The surface covered by this nanobody was a mostly helical face of a DUF7674 domain-containing protein from Candidatus Methanoperedens nitroreducens, along with some adjoining loop residues. The target sequence may represent just one domain of that protein. Every structure here was computed, and each effect reflects how a predicted interface was rated, with nothing measured in the lab.

Target sequence: MIYCEIVNILLGRFPHYLASSEIEHCDFDLPHVVYANFGRYFNRIVSEANNPISNPEIVEICKFLDEMAVSEDKNVVDLLGAGFFEAVISDKKPTVEKSLKTLNALLHEDAKRVLKQVAE

Starting nanobody: QVQLVESGGGLVQAGGSLRLSCAASGIISSIANMGWYRQAPGKERELVAGIGIGNGRPYYADSVKGRFTISRDNAKNTVYLQMNSLKPEDTAVYYCAAIIDPPPAEIYWGQGTQVTVSS

Numbering runs sequentially along each chain and follows no antibody scheme. Each candidate was built on the best design so far, which I call the parent sequence, and compared with it. All changes were in the binder.

At the start, the binder's CDR3 covered target Pro15 and His16, while CDR1 touched Ala19. CDR2 reached the target's Asn8, Leu11 and the stretch from Ile23 to Phe28. From the framework, Tyr37 and Leu47 lay against target Gly12, and Lys65 formed a salt bridge with target Asp29.

The first candidate, Pro102Thr in CDR3, was predicted to weaken binding greatly. The proline had no consistent contact with the target, yet with threonine the binder could not be placed reliably. Lost contacts therefore did not explain the result. Proline restricts the backbone, so it may have held the loop in a shape its neighbours needed.

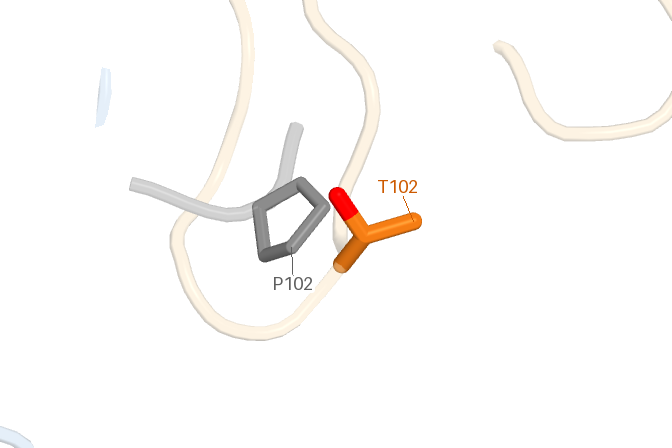
Pro102Thr, with the old side chain in gray and the new one in orange; target residues are blue in these close-ups, but none is near enough to appear here. Throughout, dashed lines are the polar contacts of just the one model drawn; the text follows the consensus of the predictions, so the two can differ.

With Asn33Ala in CDR1, the modelled interface improved. Both asparagine and alanine rested against target Ala19, so the contact itself stayed the same. A plausible reading is that a small nonpolar side chain suited the target's methyl group better than an amide with no hydrogen-bond partner across the interface. This candidate became the parent sequence.

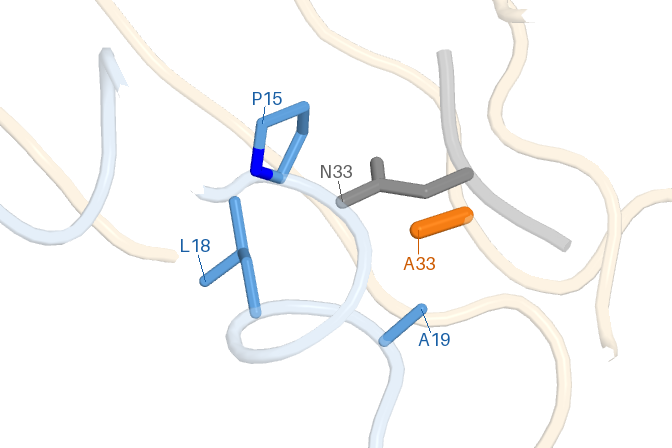
Asn33Ala beside target Pro15, Leu18 and Ala19.

Tyr59Gln + Ile107Val was expected to be a much weaker binder. In the parent sequence, Tyr59 of CDR2 hydrogen-bonded to target Asn8 and lay against Leu11 and Phe28, while Ile107 of CDR3 covered target Pro15 and His16. The candidate had no dependable binding mode. Both changes removed nonpolar surface, but their effects could not be separated.

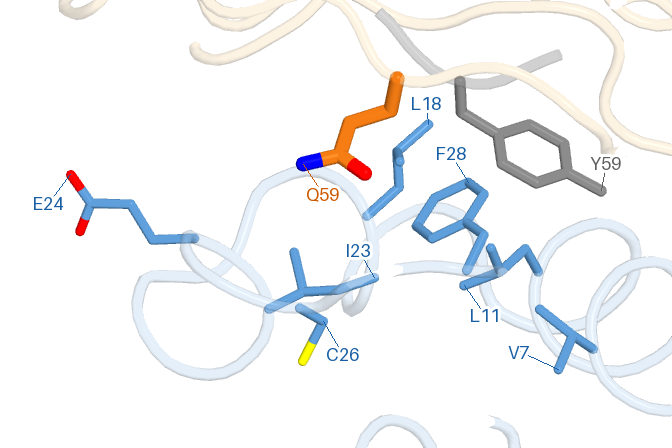
Tyr59Gln with nearby target residues, including Leu11, Leu18 and Phe28.

Pro103Asn + Ile107Ala, both in CDR3, was predicted to destabilize the complex severely. Pro103 had sat against target His16 and Glu57, and Ile107 against Pro15 and His16. Neither replacement kept a lasting contact, and the hydrogen bond from binder Tyr37 to the backbone of target Gly12 disappeared too. Together the changes seem to have loosened the loop's hold around His16.

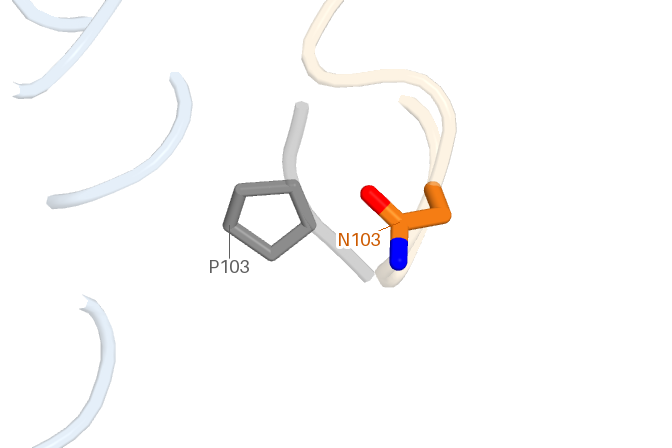
Pro103Asn, with the old binder laid onto the new pose and no target residue close enough to draw.

The modelled interface deteriorated sharply with Tyr59Arg + Ile99Leu. Binder Tyr59 had contacted target Asn8, Leu11 and Phe28, and Ile99 in CDR3 had rested on Pro15 and His16. No trustworthy pose emerged afterwards. Arginine brought a charge to a largely nonpolar patch, and leucine branches at a different carbon from isoleucine, so either could have spoiled the fit.

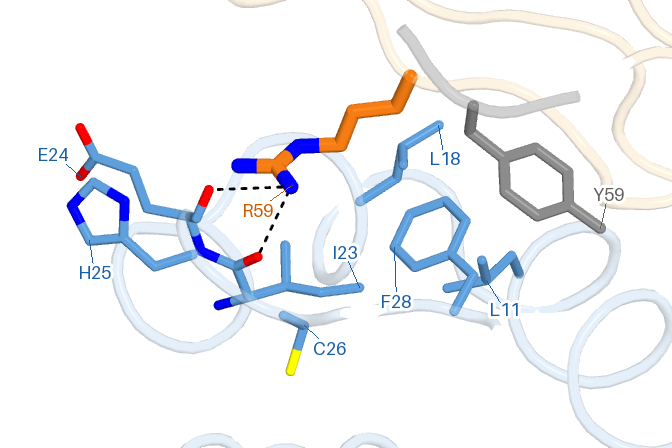
Tyr59Arg among target residues including Leu11, Leu18, Ile23 and Phe28.

Pro103Tyr was predicted to weaken binding. The proline's contacts with target His16 and Glu57 were lost, and the much larger tyrosine found no steady partner. Asparagine had also failed to make contact here, which suggested that proline's compact ring or its backbone constraint helped this part of CDR3 meet the target.

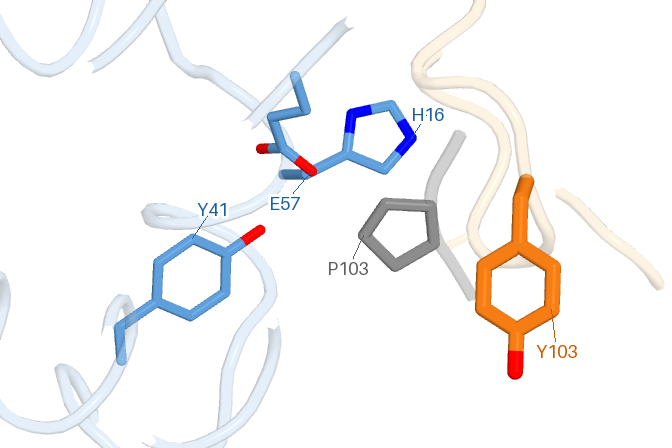
Pro103Tyr with target His16, Tyr41 and Glu57.

Ala32Gly + Ile100Thr was predicted to strengthen binding greatly. Position 32 in CDR1 only grazed target Ala19, before and after. In CDR3, Ile100 had hydrogen-bonded to target His16 through its backbone. Thr100 kept that bond and added one from its side chain, a natural pairing of a hydroxyl group with a histidine.

The whole binder also shifted. Its Asn55 gained a hydrogen bond to the backbone of target Glu24, Tyr59 reached Leu18, and Asp62 bonded to Asn8. Meanwhile, binder Tyr37 left Gly12, and Leu47 lost its backbone bond to Asn8. The threonine offered the more visible explanation, but glycine's flexibility could have helped the rearrangement, so the gain belonged to the pair. Both changes were carried into the new parent sequence.

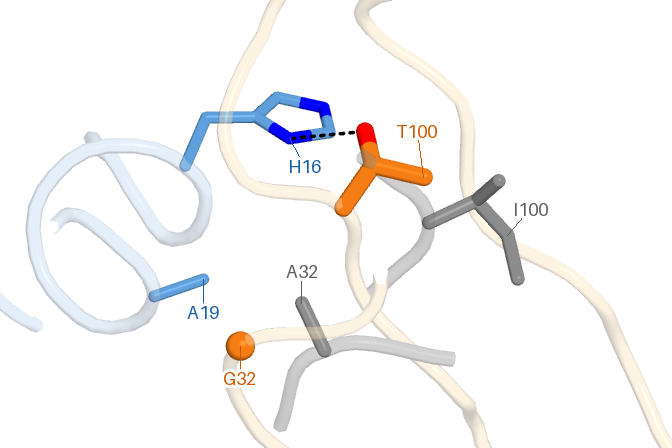
Ile100Thr and Ala32Gly with target His16 and Ala19.

Ile107Thr was expected to give a far weaker binder. In the shifted pose, Ile107 only brushed target Pro15 and His16, yet replacing it left the complex without a reliable arrangement. Such light contact hardly accounted for so large an effect. Threonine is also branched but is smaller and polar, so the isoleucine's nonpolar bulk may have supported CDR3 itself.

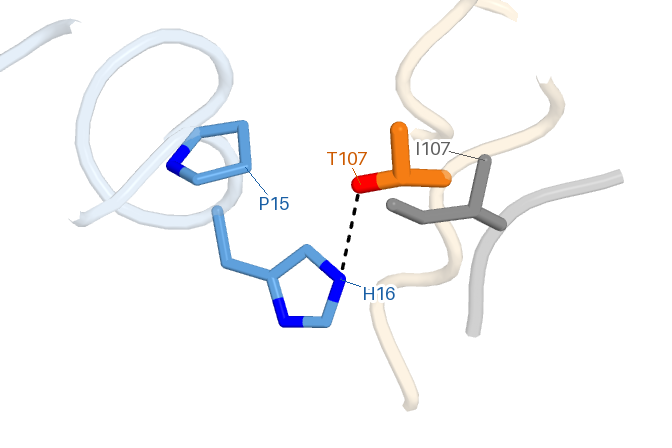
Ile107Thr next to target Pro15 and His16.

With Tyr59Asn, the modelled interface deteriorated. The tyrosine in CDR2 had spread across target Asn8, Leu11, Gly12 and Leu18, whereas asparagine reached only Leu11. Binder Leu47 picked up contact with Gly12, but Asp62 lost its hydrogen bond to Asn8. A broad aromatic ring apparently covered this patch better than a polar side chain, which also fitted the earlier candidates carrying glutamine or arginine here.

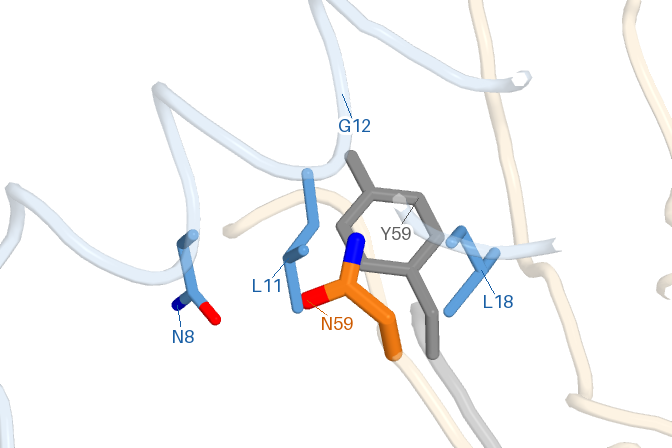
Tyr59Asn facing target Asn8, Leu11, Gly12 and Leu18.

Gly52Ile + Ile107Thr was predicted to destabilize the complex substantially. Gly52 in CDR2 had made no regular contact, and isoleucine merely skimmed target Leu18, Ile23, Glu24 and Phe28. Thr107 replaced a light touch on Pro15 and His16 with a hydrogen bond to His16.

Elsewhere, binder Tyr37 and Leu47 regained contacts seen in the starting design, while Tyr59 left Leu18, Asp62 lost Asn8, and Thr100 lost its backbone bond to His16. The new hydrogen bond thus came at the expense of established ones. Since Ile107Thr had already done badly alone, this candidate said little about position 52.

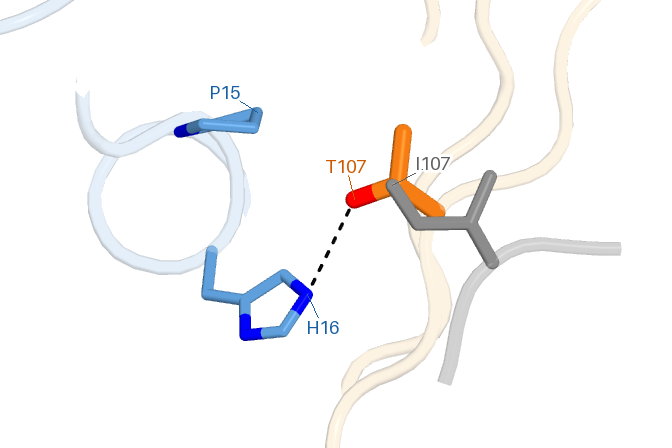
Ile107Thr in the candidate that also carried Gly52Ile, with target Pro15 and His16.

Gly54Ser in CDR2 left predicted binding essentially unchanged. The glycine had only just reached target Glu24, and serine formed a hydrogen bond to it. Binder Pro102 also gained contact with target Ile45. If the bond to Glu24 was exposed to solvent, it may have offered little over bonding to water. The parent sequence kept its glycine.

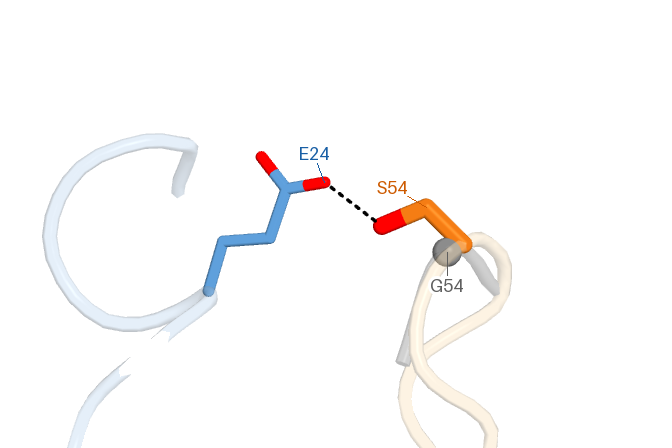
Gly54Ser beside target Glu24.

Gly54Ser + Ile107Thr was predicted to weaken binding drastically. The original residues had made only marginal contacts, Gly54 with target Glu24 and Ile107 with Pro15 and His16, and the candidate had no credible pose. Because the serine alone had been neutral and the threonine alone very damaging, position 107 was the likely cause.

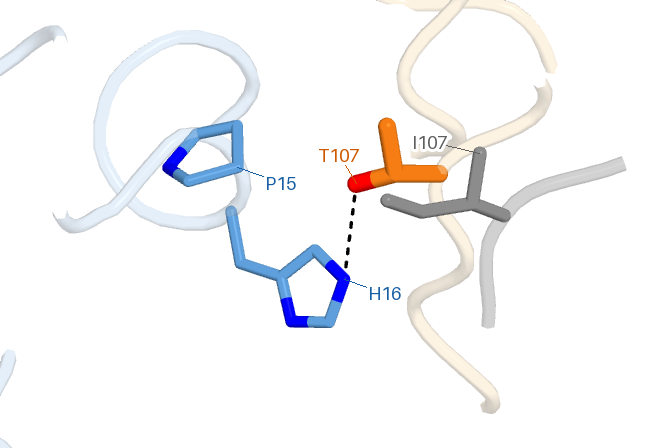
Ile107Thr in the candidate that also carried Gly54Ser, with target Pro15 and His16.

The modelled interface deteriorated greatly with Thr100Ala. Alanine kept the backbone hydrogen bond to target His16 but had no hydroxyl for the side-chain bond. Binder Pro103 and Ala105 made new contacts with His16, while Tyr59 lost Leu18. Binder Asp101 moved away from the like charge of target Glu22, but also lost its bond to the backbone of Ser21. The spread of these effects suggested that Thr100 helped position the whole loop.

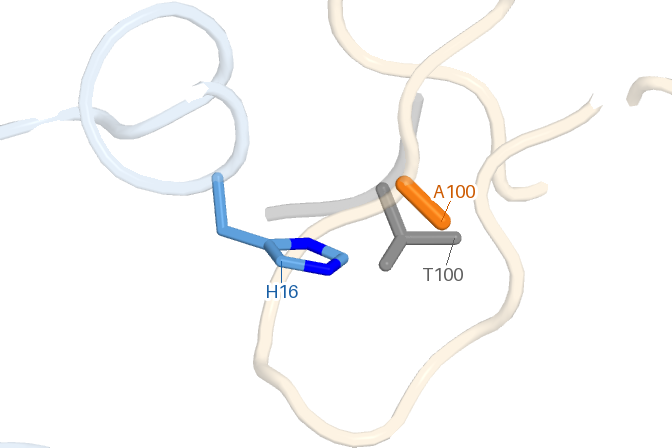
Thr100Ala next to target His16.

Thr100Ser was likewise expected to be a much weaker binder. Although serine has a hydroxyl, it kept only the backbone bond to target His16. Binder Asn55 lost its bond to Glu24, and Tyr59 left Leu18 and returned to its earlier contact with Phe28 and hydrogen bond to Asn8. Threonine's methyl branch may have been needed to aim the hydroxyl at the histidine. With isoleucine offering a branch alone and serine a hydroxyl alone, only threonine combined the two.

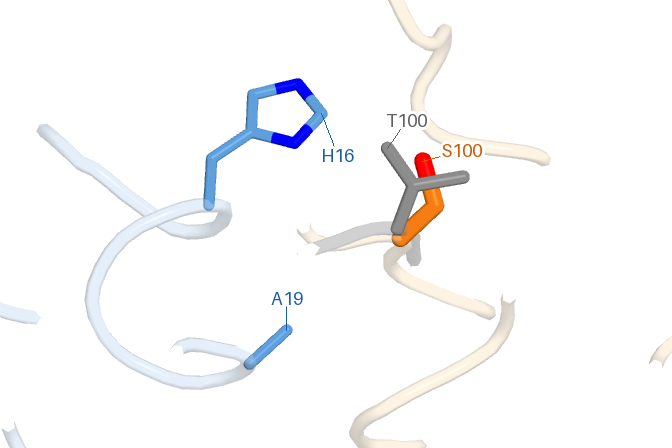
Thr100Ser with target His16 and Ala19.

Pro58Ser in CDR2 was predicted to destabilize the complex heavily. The proline had only glanced off target Phe28, but with serine no convincing placement was found. That small contact was a poor explanation. More probably, the rigid proline helped orient its neighbours Arg57 and Tyr59, which both lay on the target.

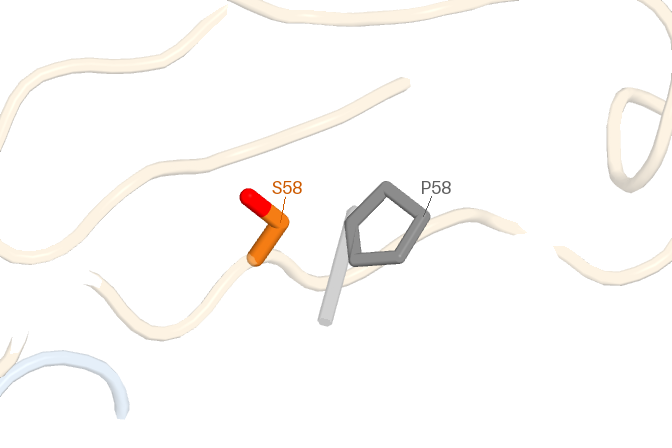
Pro58Ser, with no target residue near enough to be shown.

Gly32Phe + Ile107Ser was predicted to weaken binding severely. Binder Gly32 had been in faint contact with target Ala19, and Ile107 with Pro15 and His16. With both replaced, the pose became uncertain. Phenylalanine may have crowded the area around Ala19, but a small polar residue at 107 could have been enough, given the results with threonine.

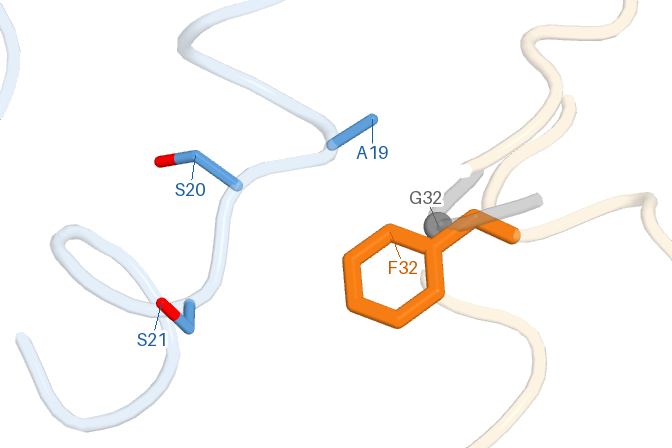
Gly32Phe near target Ala19, Ser20 and Ser21.

The best design overall carried Ala32Gly + Asn33Ala + Ile100Thr. It had a confidently modelled interface and was expected to be a much stronger binder than the starting nanobody.

Final sequence: QVQLVESGGGLVQAGGSLRLSCAASGIISSIGAMGWYRQAPGKERELVAGIGIGNGRPYYADSVKGRFTISRDNAKNTVYLQMNSLKPEDTAVYYCAAITDPPPAEIYWGQGTQVTVSS

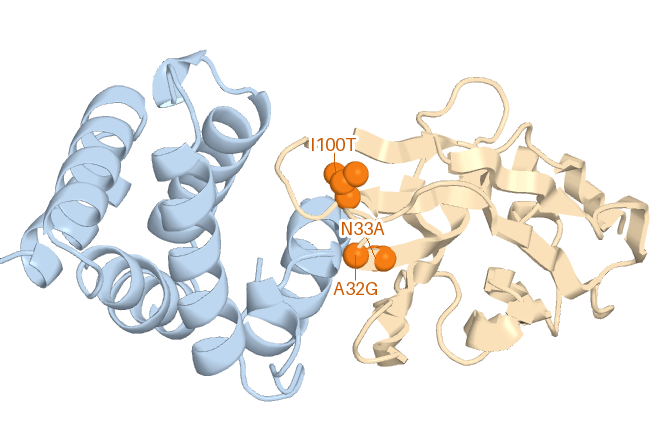
The final complex, with the target in pale blue, the binder in pale orange and the side chains that differ from the start as orange spheres.

Taken together, the predictions favored a binder whose CDR3 closed around target His16. Threonine at 100 bonded to it through both backbone and side chain, with Ile99, Pro102 and Ala105 packed alongside. Binder Asp101 extended this region with a salt bridge to target Arg44 and a bond to the Ser21 backbone, despite the nearby Glu22, though that position was never varied. Beside target Ala19, small residues were favored: alanine at 33, and glycine at 32 as part of a paired change.

In CDR2, the preferred arrangement had an aromatic Tyr59 across target Asn8, Leu11, Gly12 and Leu18. Binder Asn55 and Arg57 bonded to the target backbone at Glu24 and Cys26, and framework residues Tyr60 and Asp62 held Asn8.

The predictions argued against swapping Thr100 for alanine or serine, putting a polar residue in place of Tyr59, or making Ile107 smaller and more polar. They also favored keeping the prolines at 58, 102 and 103. Residues that scarcely touched the target could still matter greatly, and an extra hydrogen bond, like the one from Ser54 to target Glu24, was not in itself enough to improve predicted binding.